Scientist: The target is an AlpA family transcriptional regulator from Desulfuromonadales: MKTQTRDNKNTETPATAEPFVSVKIAAEFLGIPENTCYKLALSRKVPSYKAGKLRRFKLSELAAWMESNRVAAGE

The starting binder is a nanobody: EVQLVESGGGLVQAGESLRLSCAASGSTEDILYYGWYRQPPGKQREGVAAILVGDRAFYAESVKGRFAISKANAKNTVYLQMNSLRPEDTAVYYCKVLGSYNSYWGQGTQVTVSS

The predicted pose of the binder on its target:
């Protein structure tokens, strides 16, 4: 999943009805420890939403964030 | 709760194709992500391909252009079409799904590619 190869993110925006996921699921999607995901959200380094004291996520936005952090080979 | 059953594995020769299936049952309305992972002999499990509920698909670089993920929403089934198979594609292939709060793994299906 971290090896994203499609270019759909520029032509397709998820509707506002996209379900949110918990920090546990966001971390599983990103392939990182849950505490790490939470710390990234607190420091505003990964897109998230506040629902009171909870942090929630949209998988489509996490995917776009990972693509924006891609480091091209041979730099 | 979601139950996942993988099928379609087997023994094939290099250059041939296989199609894996993962049938989901139970509370399938909550599924937001289907993923295929594999564990080669003696190695850690690695991601192969994934598809979001909005149909955006992702691939590992090692399989890009050879493998295709798709889903049949009416059957709650995700497929992995594996073309131009190589011996290094030999692995146990696992299906994983993510919902809003829970994730589930299938039991795996063996794919063996001989030279």
């Amino acid at each position: 999943m971290k090896t994203q190869t499609r270019d759909n993110k520029n032509t397709e925006t998820p509707a506002t009805a996209e379900p949110f996921v918990s920090v546990k699921i966001a971390a599983e999607f990103l392939g990182i420890p849950e505490n790490t995901c939470y710390k990234l959200a607190l420091s505003r380094k990964v897109p998230s939403y506040k629902a009171g004291k909870l942090r929630r996520f949209k998988l489509s936005e996490l995917a776009a964030w990972m693509e924006s952090n891609r480091v091209a080979a041979g730099e | 709760e979601v139950q996942l059953v993988e099928s379609g594995g087997g023994l094939v020769q290099a250059g041939e194709s296989l199609r894996l299936s993962c049938a989901a049952s139970g509370s399938t309305e909550d599924i937001l992500y289907y993923g295929w992972y594999r564990q080669p002999p003696g190695k850690q499990r690695e991601g192969v391909a994934a598809i979001l509920v909005g149909d955006r698909a992702f691939y590992a670089e090692s399989v890009k252009g050879r493998f295709a993920i798709s889903k049949a929403n009416a059957k709650n089934t995700v497929y992995l079409q594996m073309n131009s198979l190589r011996p290094e594609d030999t692995a146990v292939y696992y299906c994983k799904v993510l919902g809003s709060y829970n994730s589930y793994w299938g039991q795996g299906t063996q794919v063996t590619v001989s030279s």

Where does it sit?

Colleague: All structures and binding outcomes here are computed, not measured, and numbering is sequential along each chain. The nanobody covers the target's helical I25, E28, F29, L59 and A63 and its P19 to S22 loop. The binder's Y33, L52 and L98 gather around F29, while its K96 forms a salt bridge with E28.

Scientist: Does A57G/Y59T/S100N bind better or worse?

Colleague: Far worse, by prediction, with no reliable placement. The binder's A57 and Y59 contribute little contact, but its S100 hydrogen-bonds to the target's F20 backbone and S22. Asparagine may fit that loop poorly.

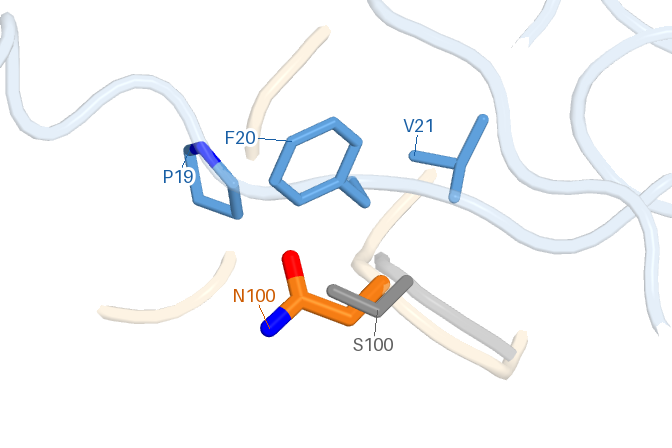
S100N beside target P19, F20 and V21, with the old side chain gray, the new one orange and the target blue. In every panel, a dashed line is a polar contact in that particular model; only those that persist from model to model count as bonds in the text.

Scientist: Would dropping Y33A/L98R/Y101P mean missing a better binder?

Colleague: No, predicted binding declines sharply and the pose is uncertain. The binder's Y33 and L98 cover target F29, and its Y101 rests on target S22. Removing rings and putting charge against a hydrophobic patch could both hurt.

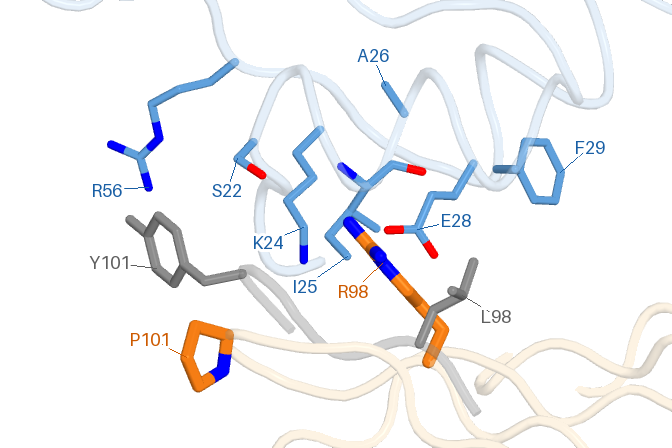
L98R/Y101P overlaid on the earlier pose, near target S22, I25 and F29.

Scientist: Does G99L/S100T/S103E improve affinity?

Colleague: No, predicted affinity is much poorer, with no dependable pose. The binder's S103 hydrogen-bonds to target E28, which glutamate would probably repel. Threonine keeps a hydroxyl at 100, but its methyl may crowd the loop.

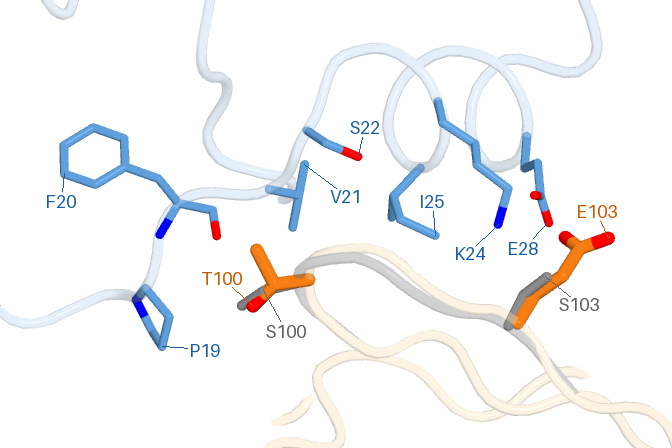
S100T/S103E overlaid on the earlier pose, near target F20, S22 and E28.

Scientist: What does L32W/F58W do?

Colleague: It weakens predicted binding and leaves the placement unclear. The binder's L32 lies against target P19, and its F58 against target A63. Tryptophan may be too bulky at either spot.

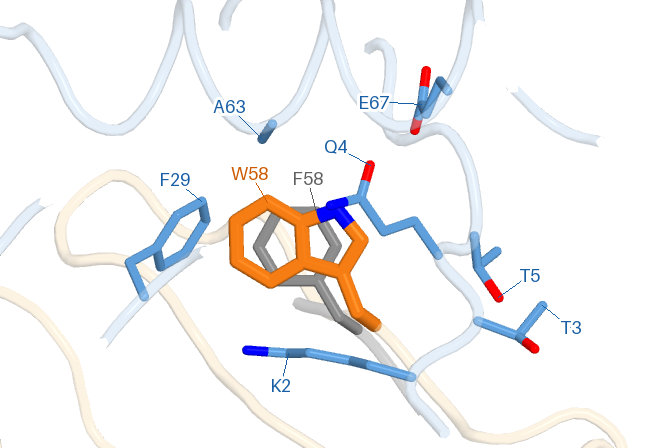
F58W near target F29, A63 and E67.

Scientist: Does L52N/R56I/S100T weaken or strengthen the grip?

Colleague: It weakens the modelled grip greatly, and no clear pose emerges. The binder's L52 touches target F29 and L59, hydrophobic partners ill suited to asparagine. Binder R56 only grazes the target, but S100 is disturbed again, so the cause is ambiguous.

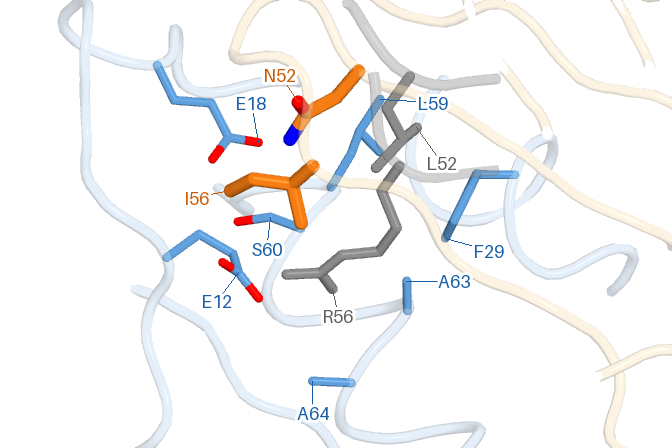
L52N/R56I near target F29, L59 and A63.

Scientist: Is Y33H/G99L a stronger binder?

Colleague: No, it is predicted to bind about as well. Histidine still lies on target F29, and leucine, like glycine, just brushes target V21 and I25. The pose shifts, and binder R56 gains a salt bridge to target E67. This suggests G99L was not the main problem earlier.

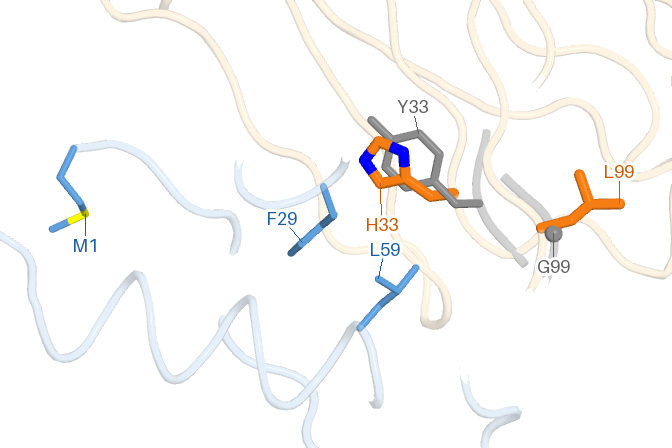
Y33H/G99L near target F29 and L59.

Scientist: Is L98F/S103Y better or worse?

Colleague: Much worse in the prediction, with no trustworthy pose. The binder's L98 fits against target I25 and F29, where a rigid ring may not, and its serine bond to target E28 is given up.

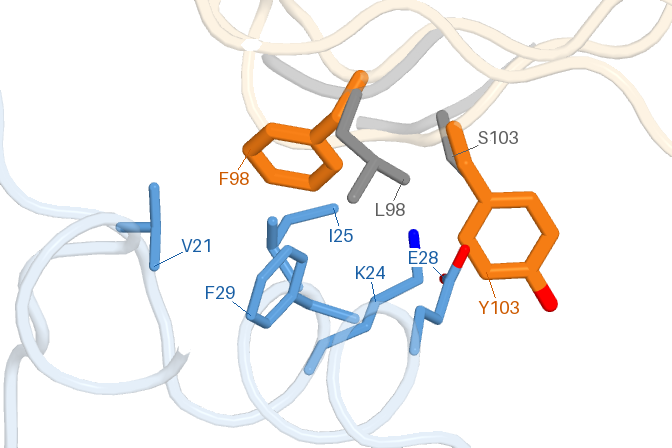
L98F/S103Y overlaid on the earlier pose, near target I25, E28 and F29.

Scientist: Would I miss anything by dropping R56Y/S100G?

Colleague: No, computed binding falls steeply and the placement is unresolved. Binder R56 makes only glancing contact, while glycine at 100 removes the hydroxyl that bonds to the target loop, the likelier loss.

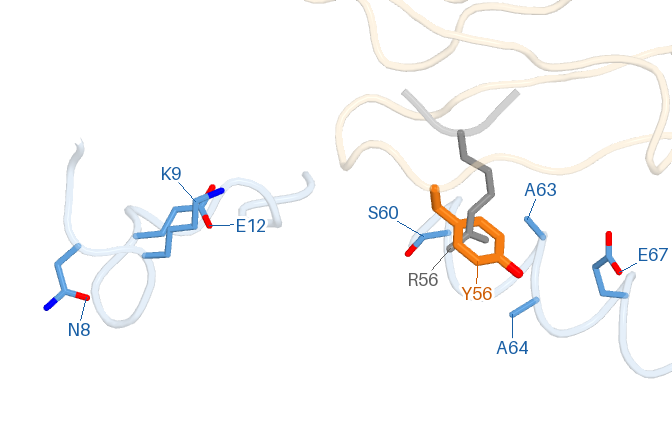
R56Y near target S60, A63, A64 and E67.

Scientist: Does A57T/N102S give better affinity?

Colleague: No, predicted affinity is about equal, though the pose moves. Binder position 57 makes no lasting contact either way, and 102 goes from skimming target K24 and I25 to skimming only I25. Both seem peripheral.

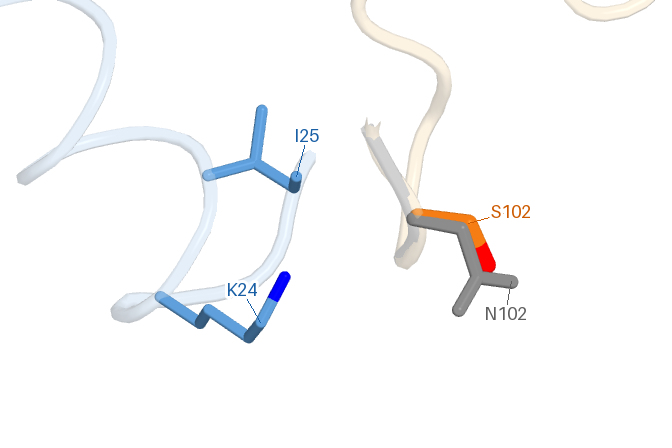
N102S beside target K24 and I25.

Scientist: What does S100H/Y101P/S103D do?

Colleague: It greatly weakens predicted binding, leaving no settled pose. All the replaced residues touch the target. Histidine may crowd its loop, proline restricts the binder's backbone near target S22, and aspartate would face acidic target E28.

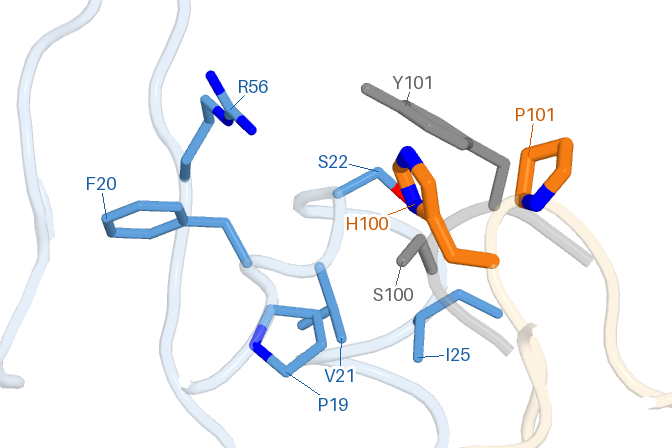
S100H/Y101P overlaid on the earlier pose, near target F20, S22 and R56.

Scientist: Does L52I/G99T weaken or strengthen the grip?

Colleague: It strengthens the predicted grip and becomes the working design. Isoleucine keeps target F29 but loses L59, and threonine still only brushes target V21 and I25. As the pose shifts, binder V53 meets target E18 and binder R56 pairs with target E67. That salt bridge also appeared with Y33H/G99L, so it probably isn't the whole explanation.

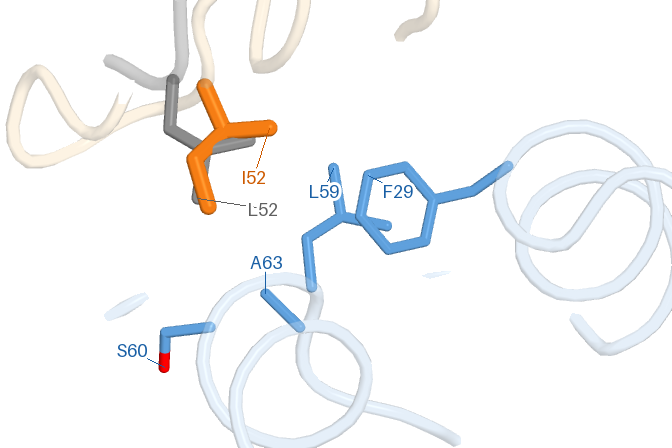
L52I near target F29, L59, S60 and A63.

Scientist: Is D30S/L32A/Y33M stronger than that?

Colleague: Yes, it is predicted to be stronger, and these mutations carry forward too. Binder position 32 leaves target P19 for L59, S30 now grazes P19, and methionine takes over the contact with F29. Binder I52 also reaches target L59 and S60. Smaller or more flexible side chains may let the nanobody settle closer, though no single mutation can be credited.

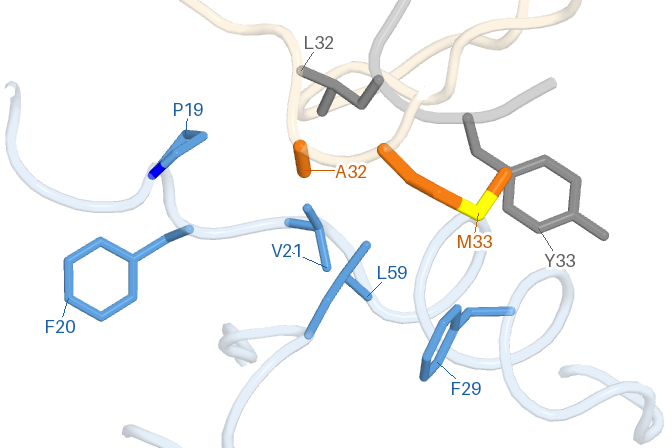
L32A/Y33M near target P19, F29 and L59.

Scientist: Is F58M/L98I/N102G better or worse than the working design?

Colleague: Predicted binding is far worse, with no credible placement. The binder's F58 now lies on target F29 and A63, and its L98 on target I25, E28 and F29. The replacements there remain hydrophobic, so shape may matter. Binder N102 has little contact to lose.

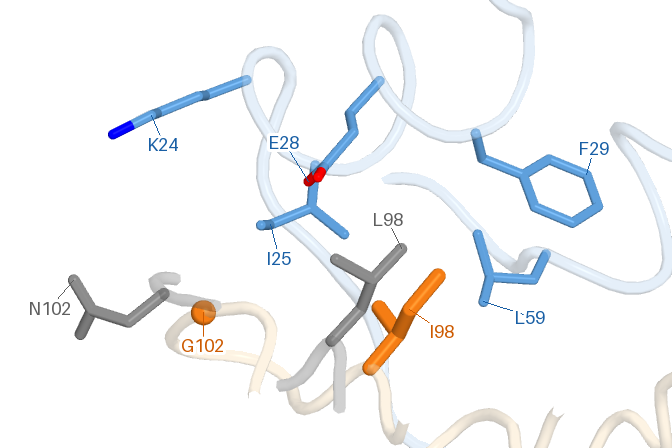
L98I/N102G near target K24, I25, E28 and F29.

Scientist: Would dropping V53K/L98H/T99Y cost me a better binder?

Colleague: No, modelled binding drops a long way and the pose is undefined. Lysine could in principle suit target E18, which binder V53 touches. But histidine replaces the well-embedded L98, and tyrosine adds bulk next door.

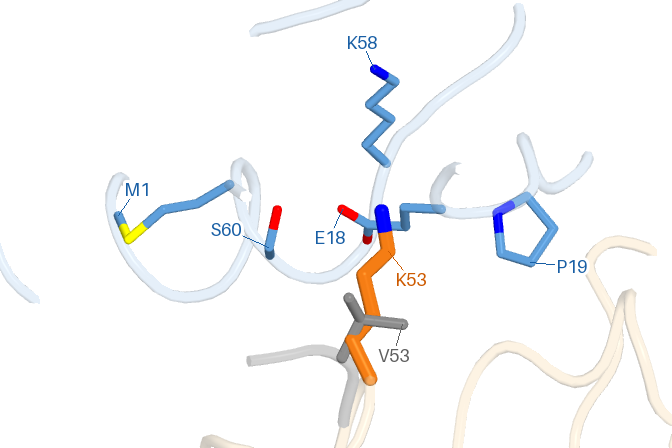
V53K overlaid on the earlier pose, near target E18, P19 and K58.

Scientist: Does T99S/S103D improve affinity?

Colleague: No, expected affinity is poorer, and the pose shifts. Serine at 99 keeps the same faint contacts. Binder S103 by now only skims target I25 and E28, whereas aspartate presses a negative charge against E28, which suggests repulsion.

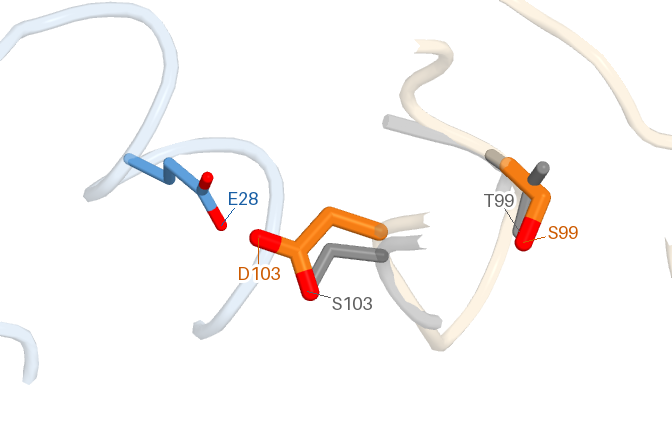
T99S/S103D near target E28.

Scientist: What does A32L/V53N/S100A do?

Colleague: It weakens predicted binding severely. In a shifted pose, binder position 32 returns from target L59 to P19, and 53 loosens its hold on target E18. Alanine at 100 keeps the backbone-to-backbone bond with target S22 but loses the other hydrogen bonds to the loop, pointing to a role for serine's hydroxyl.

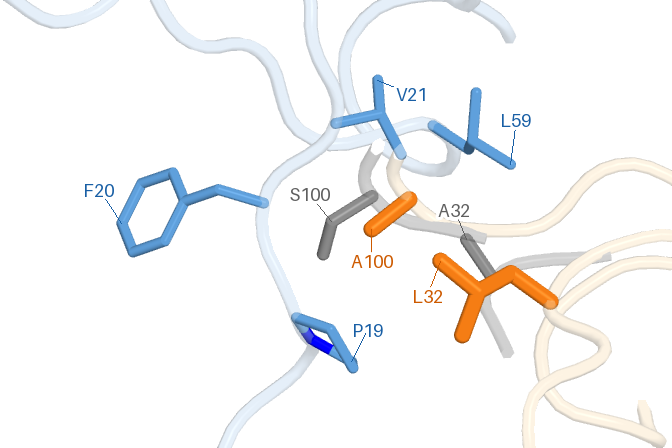
A32L/S100A near target P19, F20, V21 and L59.

Scientist: Does T99S/Y101E/S103I weaken or strengthen the grip?

Colleague: It strengthens the computed grip and becomes the working design. Binder E101 trades tyrosine's contact with target S22 for a salt bridge with the target's own R56. Isoleucine lies against target E28 without bringing a like charge, and binder K96 nestles against E28 too. T99S leaves its contacts unchanged and also appeared in a weaker variant, so the other mutations are the likelier source.

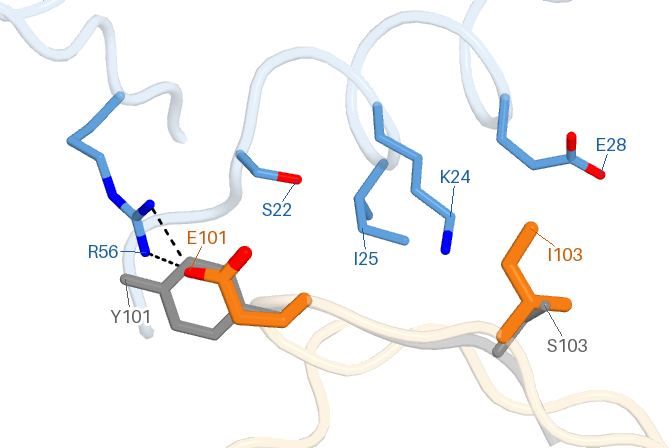
Y101E/S103I near target S22, E28 and R56.

Scientist: Which design is best overall?

Colleague: That one, carrying D30S/L32A/Y33M/L52I/G99S/Y101E/S103I. It is predicted to bind far better than the start, with moderate confidence in its interface: EVQLVESGGGLVQAGESLRLSCAASGSTESIAMYGWYRQPPGKQREGVAAIIVGDRAFYAESVKGRFAISKANAKNTVYLQMNSLRPEDTAVYYCKVLSSENIYWGQGTQVTVSS

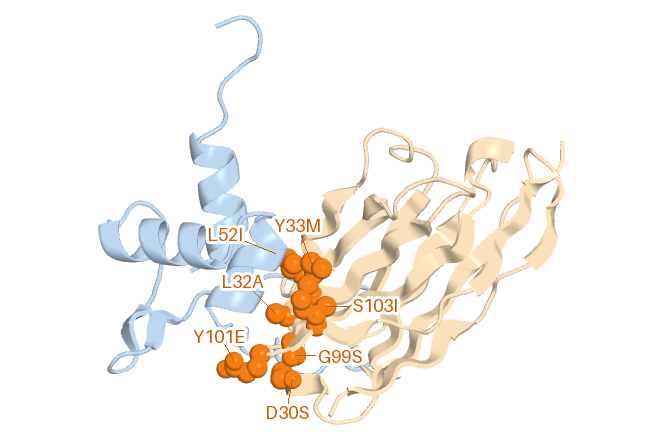
The final complex, with the target pale blue, the binder pale orange and side chains that differ from the start as orange spheres.

Scientist: So what does this target want?

Colleague: The predictions favor hydrophobic cover for target I25, F29, L59 and A63, supplied by the binder's small A32 and its M33, I52, F58 and L98, with V53 against target E18. They favor serine at binder position 100 for bonding to the F20 to S22 loop. Around that, they favor opposite charges: binder K96 with target E28, binder R56 with target E67, and binder E101 with target R56. Isoleucine suits binder position 103, while 57, 99 and 102 look more tolerant.

They disfavor acids at 103 and probably bulk at 32. Every variant replacing binder L98 or S100 fares far worse, so both look worth keeping, although neither was ever changed alone.